# Side-chain requirements of a minibinder against an Atlauavirus virion structural protein

A surface that mixes nonpolar and polar groups poses two problems at once: a binder must cover the hydrocarbon closely, and it must supply partners for any polar groups that it shields from water. The site examined on this virion structural protein from Atlauavirus was of that kind, with a helix bearing aliphatic, amide and acidic side chains, flanked by loops and strands. The structures and binding effects reported here, however plausible, were computed predictions and were not measured.

Target sequence, possibly one domain of the protein: MKTFRYSSTDLNQGMANLLISLEHGVASDRVQVNPIEVGTPVVSYVTDTTRRGTHVIVGFARGTTTEANPWGTEGLKTVYQVAWVAEAVRFIPEAVVPIVSTTRANEEMAQALMVAALAPRY

Starting minibinder, 79 residues: DLDALPGESTEEYRRRIVKEGYGDKFTEEELEDIMDPKSPKRQRIIKRLLGFPPDADDIDPEVLYLVAKDRARNKRRRQ

The binder initially laid its fourth helix along the target helix that carries Asn12 to His24, with further contacts from its third helix and the connecting loop. All substitutions were made in the binder, and each mutant was compared with the parent, meaning the best design up to that point.

## 1. Positions 50, 60 and 67

The first mutant changed leucine 50 to glutamate, aspartate 60 to alanine and valine 67 to alanine. Leu50 had touched target Leu19, Asp60 had hydrogen-bonded to target Asn12, and Val67 had covered target Ala16 and Leu19. It was predicted to bind far more weakly, and no reliable pose emerged. Loss of nonpolar cover over target Leu19 may have contributed.

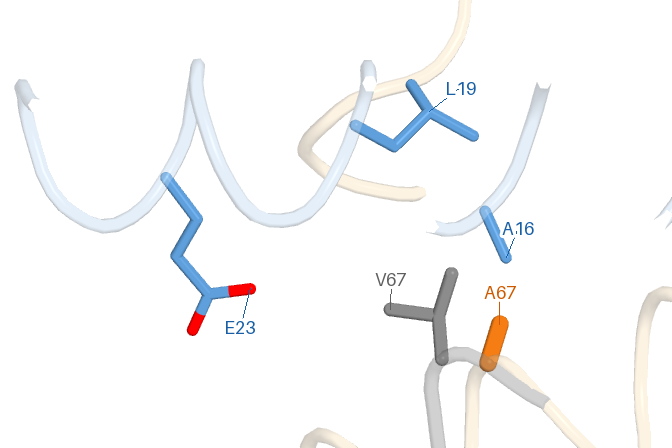
Valine 67 (gray) to alanine (orange), overlaid on the parent's pose, with target Ala16, Leu19 and Glu23 (blue). Here and below, any dashes link polar atoms that lie close in one sampled model; the description keeps to bonds found in a majority of the models.

## 2. Positions 51 and 53

Glycine 51 to arginine and proline 53 to tryptophan altered loop residues that had only grazed the target around Ala88. Predicted binding was essentially unchanged. Arg51 found no lasting partner, while Trp53 reached target Met15, Leu19, His55 and Val89. Binder Phe52 gained a backbone hydrogen bond, but it and Leu50 lost their packing, so gains and losses may have cancelled.

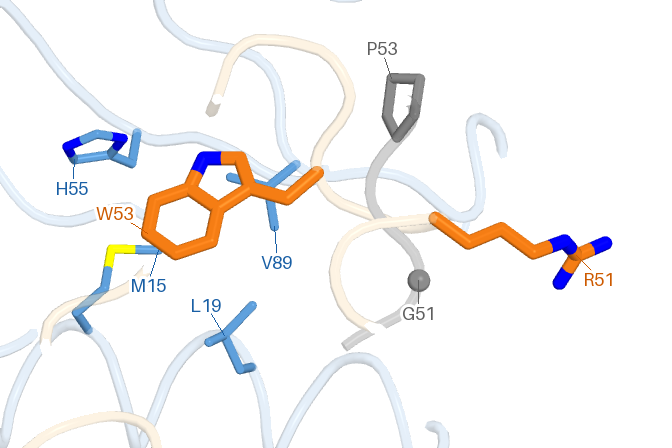
Proline 53 to tryptophan and glycine 51 to arginine, with the parent overlaid on the new pose, near target Met15, Leu19, His55 and Val89.

## 3. Positions 60, 63 and 66

Aspartate 60 to methionine, valine 63 to tyrosine and leucine 66 to aspartate replaced residues surrounding target Asn12. Val63 had also touched target Met15, and Leu66 target Gln13 and Ala16. Much weaker binding was predicted, with no dependable pose. Crowding at 63 or buried charge at 66 could have been responsible.

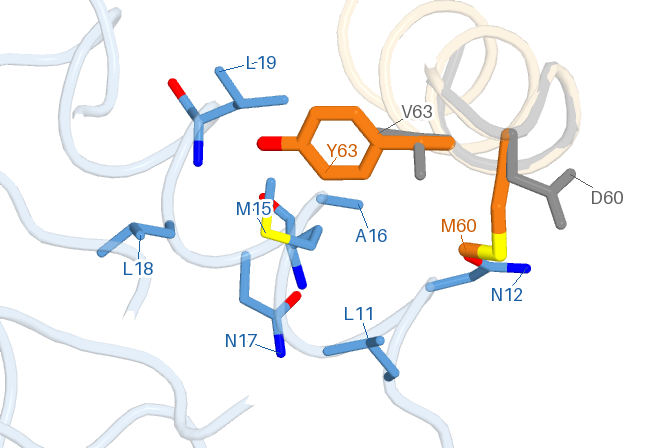
Valine 63 to tyrosine and aspartate 60 to methionine, on the parent's pose, near target Asn12, Met15 and Ala16.

## 4. Positions 66 and 71

Leucine 66 to glutamine was paired with arginine 71 to isoleucine. Leu66 had rested against target Asn12, Gln13 and Ala16, and Arg71 had formed a salt bridge with target Glu23. The mutant was predicted to bind far more weakly and could not be placed reliably, perhaps because a nonpolar contact and a charge pair were removed together.

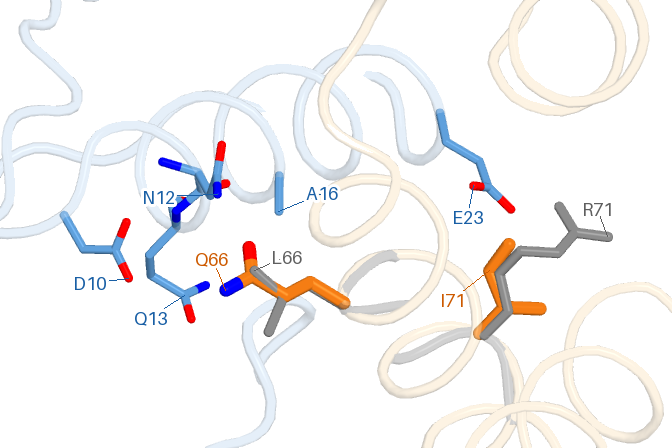
Leucine 66 to glutamine and arginine 71 to isoleucine, on the parent's pose, near target Asn12, Gln13, Ala16 and Glu23.

## 5. Positions 52, 67 and 70

This mutant combined phenylalanine 52 to tryptophan, valine 67 to isoleucine and aspartate 70 to tryptophan. On the target, the old residues had touched Leu19 and Val89, Ala16 and Leu19, and Ile20, respectively. Predicted binding weakened greatly, and the pose became uncertain. Every replacement was larger, suggesting overcrowding, although no single position could be blamed.

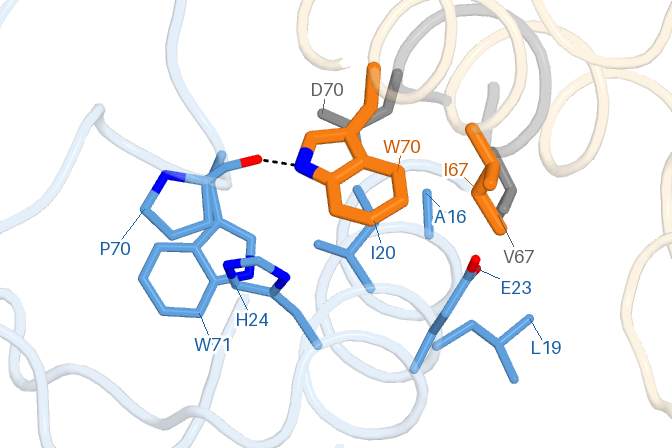
Aspartate 70 to tryptophan and valine 67 to isoleucine, near target Ala16, Leu19, Ile20 and Pro70.

## 6. Positions 63, 67 and 74

The substitutions were valine 63 to glutamine, valine 67 to isoleucine and asparagine 74 to leucine. Both valines had lain against the target helix, and Asn74 had hydrogen-bonded to target His24. This combination was predicted to bind far more weakly and yielded no trustworthy complex. Larger side chains may have parted the helices, and leucine could not supply the hydrogen bond.

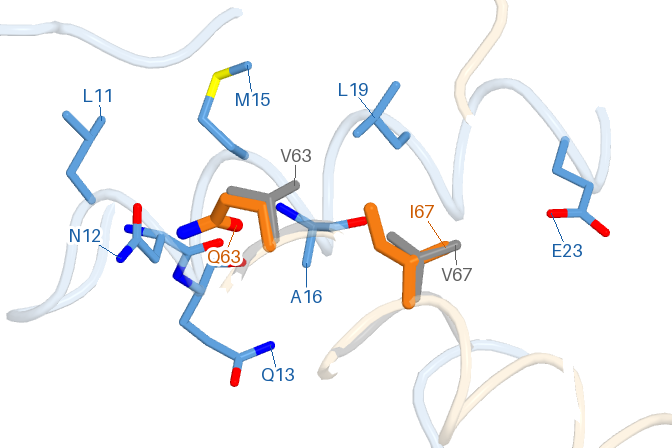
Valine 67 to isoleucine and valine 63 to glutamine, on the parent's pose, near target Asn12, Met15, Ala16 and Leu19.

## 7. Position 71

Arginine 71 to lysine kept the charge of a residue that had both packed against and ion-paired with target Glu23. The mutant was predicted to bind more weakly. The salt bridge survived, but the packing did not, and binder Arg77 lost its hydrogen bond to the backbone of target Thr73. Arginine's reach and flat guanidinium group therefore probably mattered alongside its charge.

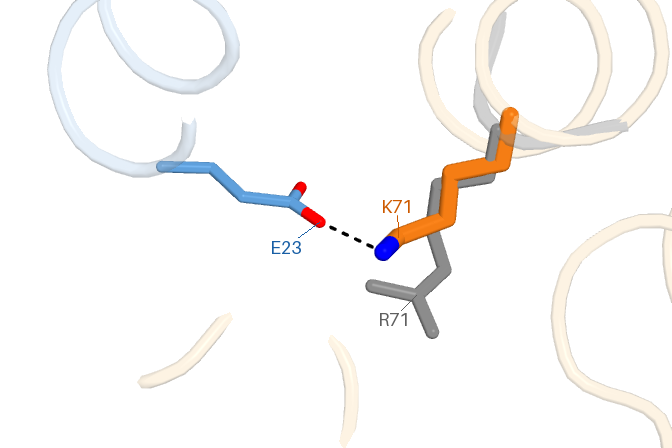
Arginine 71 to lysine, beside target Glu23.

## 8. Position 66

Leucine 66 to phenylalanine enlarged the side chain facing target Asn12, Gln13 and Ala16. This alone made predicted binding far weaker and left no credible pose. Hydrophobicity was apparently insufficient here, and the rigid ring may not have fitted where branched leucine did.

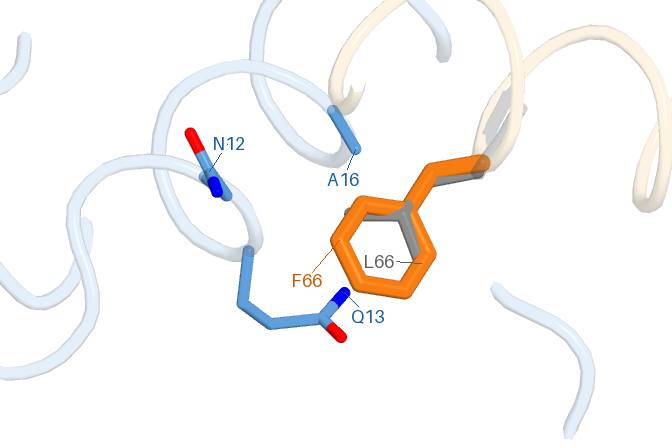
Leucine 66 to phenylalanine, beside target Asn12, Gln13 and Ala16.

## 9. Position 52

Phenylalanine 52 to leucine shrank the loop residue touching target Leu19 and Val89. The mutant was predicted to bind more tightly and became the parent. Leu52 kept both contacts, binder Val63 gained target Ala16, and binder Val67 shifted from target Leu19 to Ile20. The smaller residue perhaps let the helices settle together more favorably.

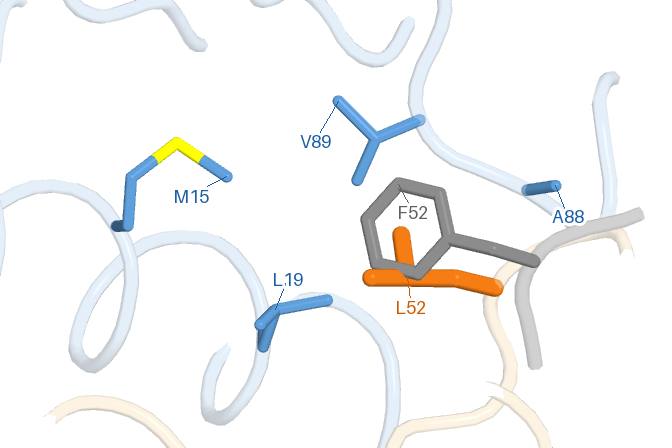
Phenylalanine 52 to leucine, among target Met15, Leu19, Ala88 and Val89.

## 10. Positions 2 and 22

Leucine 2 to serine changed a residue without persistent target contact, and tyrosine 22 to phenylalanine one that had merely brushed target Glu23. The mutant was predicted to bind about as tightly as the parent, which was retained. Neither new residue engaged the target, consistent with both positions being peripheral.

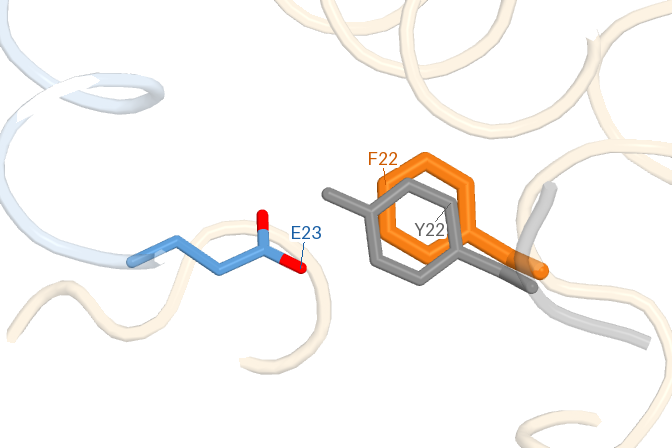
Tyrosine 22 to phenylalanine, near target Glu23.

## 11. Positions 59, 62 and 71

Isoleucine 59 to phenylalanine and glutamate 62 to histidine accompanied arginine 71 to lysine. Ile59 had skimmed target Met15 and Leu19, Glu62 had touched target Asn12, and Arg71 had paired with target Glu23. Far weaker binding was predicted. Phe59 made no lasting contact, His62 still touched target Asn12, and Lys71 kept only the salt bridge. The lysine probably contributed, as in mutant 7, but the contacts did not explain the size of the loss.

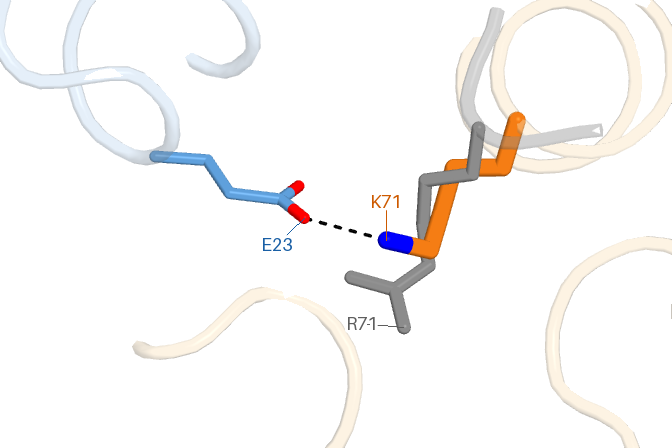
Arginine 71 to lysine, with target Glu23.

## 12. Positions 63 and 71

Valine 63 to tyrosine and arginine 71 to phenylalanine introduced aromatic rings where Val63 had met target Asn12, Met15 and Ala16, and Arg71 target Glu23. The mutant was predicted to bind much more weakly, without a reliable pose. Tyrosine was plausibly too bulky between the helices, and phenylalanine offered the carboxylate no countercharge.

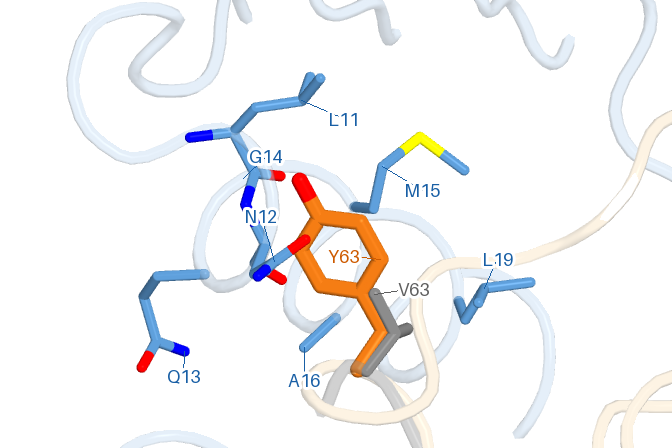
Valine 63 to tyrosine, on the parent's pose, near target Asn12, Met15 and Ala16.

## 13. Positions 53, 60 and 70

Proline 53 to glutamate, aspartate 60 to glutamine and aspartate 70 to arginine replaced residues touching target Ala88, Asn12 and Ile20, respectively. Together they weakened predicted binding. Glu53 formed a salt bridge with target Arg121, and Arg70 hydrogen-bonded to target Gln13 and Asn17. However, the hydrogen bond to target Asn12 disappeared, and binder Val67 left target Ile20. The new polar contacts may have repaid too little of their desolvation cost.

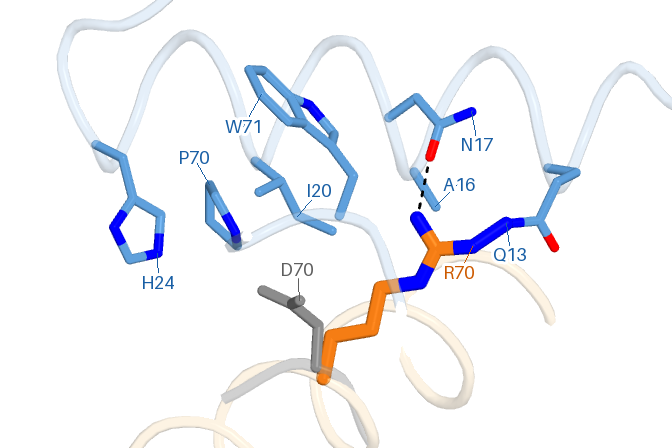
Aspartate 70 to arginine, near target Gln13, Asn17 and Ile20.

## 14. Positions 53 and 60

Proline 53 to tyrosine and aspartate 60 to histidine changed the partners of target Ala88 and Asn12. Predicted affinity scarcely moved, and the parent was kept. Tyr53 lay against target Ala88 and Arg121, while His60 touched target Asn12 without hydrogen bonding. That bond thus seemed dispensable, unless the tyrosine compensated for it.

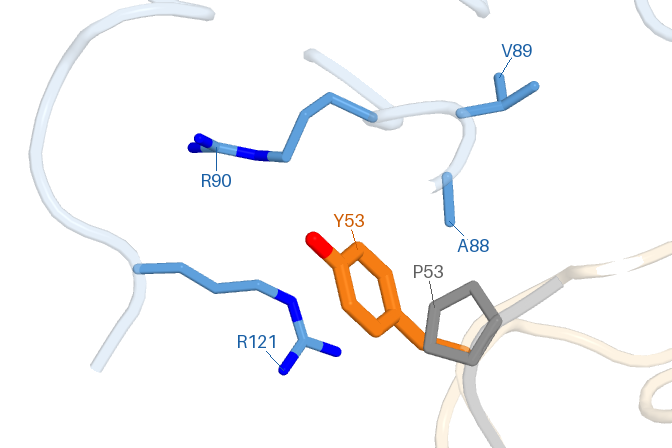
Proline 53 to tyrosine, near target Ala88, Val89, Arg90 and Arg121.

## 15. Positions 56 and 70

Alanine 56 to tyrosine was combined with aspartate 70 to tryptophan. Ala56 had lacked a stable partner, and Asp70 had touched target Ile20. Predicted to bind more tightly, this mutant became the parent. Tyr56 packed against target His55, Arg90 and Phe91 and hydrogen-bonded to the histidine. Trp70 covered target Ile20, Glu23, His24 and Pro70, bonding to that proline's backbone. Either extension of the interface could have produced the gain, and Trp70 alone now seemed an unlikely explanation for mutant 5.

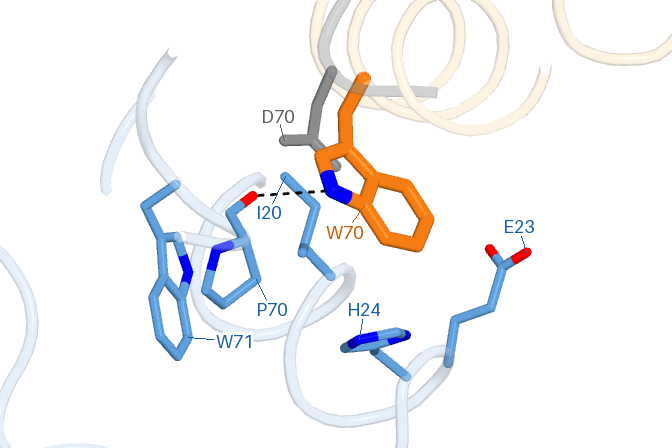
Aspartate 70 to tryptophan, among target Ile20, Glu23, His24 and Pro70.

## 16. Positions 60 and 62

Aspartate 60 to methionine and glutamate 62 to arginine replaced acidic residues that had both touched target Asn12, the former with a hydrogen bond. The mutant was predicted to bind far more weakly, and its placement was uncertain. Acidic residues often stabilize a helix's amino terminus, so the binder's own structure may have suffered along with the contact.

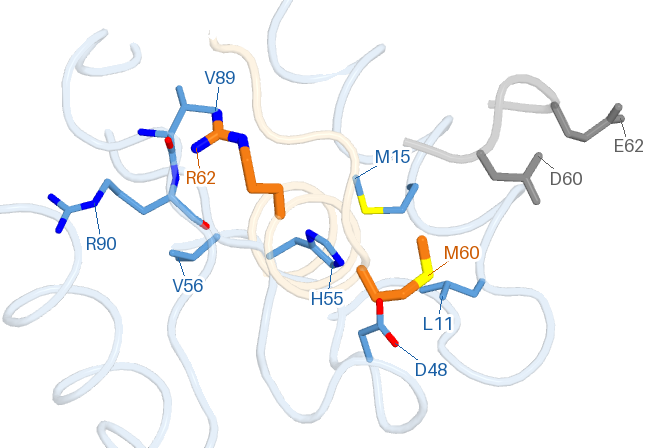
Aspartate 60 to methionine and glutamate 62 to arginine, on the parent's pose, with target Leu11, Met15, His55 and Val89.

## 17. Positions 53, 57 and 70

This mutant changed proline 53 to isoleucine, aspartate 57 to proline and tryptophan 70 to glutamine. Pro53 and Asp57 had only grazed target Val89 and Arg51, respectively, whereas Trp70 had spanned the target's helix and Pro70. Tighter binding was predicted, and all three substitutions were carried forward.

Ile53 remained marginal, but Pro57 met target Phe91. Gln70 touched target Ile20, Pro70 and Trp71 and hydrogen-bonded to the backbone of target Pro70 and Gly72. Amid shifts in nearby packing, binder Asn74 regained its bond to target His24. An amide plausibly suited the loop backbone, and proline may have stiffened the binder's loop, but neither effect was isolated.

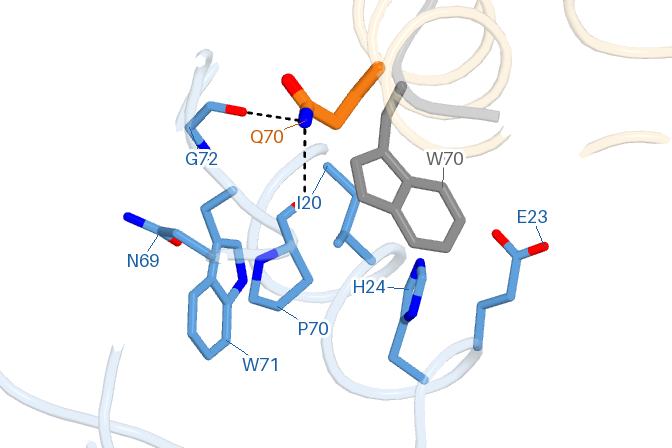
Tryptophan 70 to glutamine, among target Ile20, Pro70, Trp71 and Gly72.

## 18. Positions 56, 71 and 73

Tyrosine 56 to isoleucine, arginine 71 to tyrosine and arginine 73 to histidine were made together. Tyr56 had contacted target Met15, His55, Val89, Arg90 and Phe91, and the arginines target Glu23 and Thr73, respectively. The mutant was predicted to bind far more weakly. Although His73 bonded to the backbone of target Thr73, Ile56 reached only target Phe91, Tyr71 formed no salt bridge, and binder Asn74 lost its bond to target His24. These losses probably outweighed the gains.

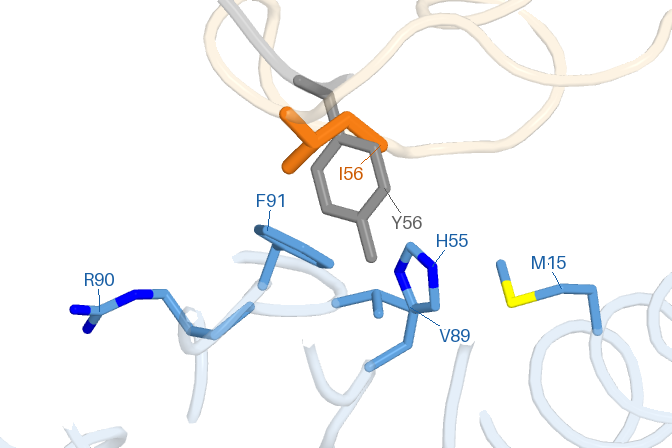
Tyrosine 56 to isoleucine, among target Met15, His55, Val89, Arg90 and Phe91.

## What the target favored

Mutant 17 was the best design overall and was predicted to bind far more tightly than the start. It carried Leu52, Ile53, Tyr56, Pro57 and Gln70, and its interface was modelled with confidence.

Final sequence: DLDALPGESTEEYRRRIVKEGYGDKFTEEELEDIMDPKSPKRQRIIKRLLGLIPDYPDIDPEVLYLVAKQRARNKRRRQ

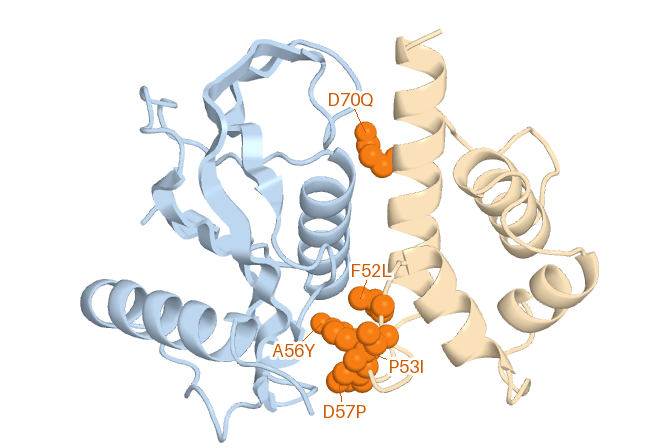
The final complex, with the target pale blue, the binder pale orange and side chains differing from the start as orange spheres.

The predictions favored compact aliphatic side chains against the target helix: binder Val63, Leu66 and Val67, supported by Leu50. Leucine was preferred to phenylalanine at both 66 and loop position 52, and arginine to lysine at 71, opposite target Glu23. These three preferences rested on single substitutions and were the clearest.

Combined substitutions suggested what suited the flanks. The predictions favored Tyr56 and Pro57 over the target patch around His55 and Phe91, and Gln70 toward the backbone of target Pro70 and Gly72, alongside hydrogen bonds from binder Asn74 and Arg77. Position 53 appeared permissive.

The predictions disfavored mutants that enlarged binder Val63 or Val67, put polar groups into the aliphatic core, replaced Arg71, or removed both acids at 60 and 62, although blame within a combination remained uncertain. Extra contacts did not by themselves ensure tighter predicted binding, and the favored designs extended the edges of the interface while keeping the aliphatic residues of the binder's fourth helix.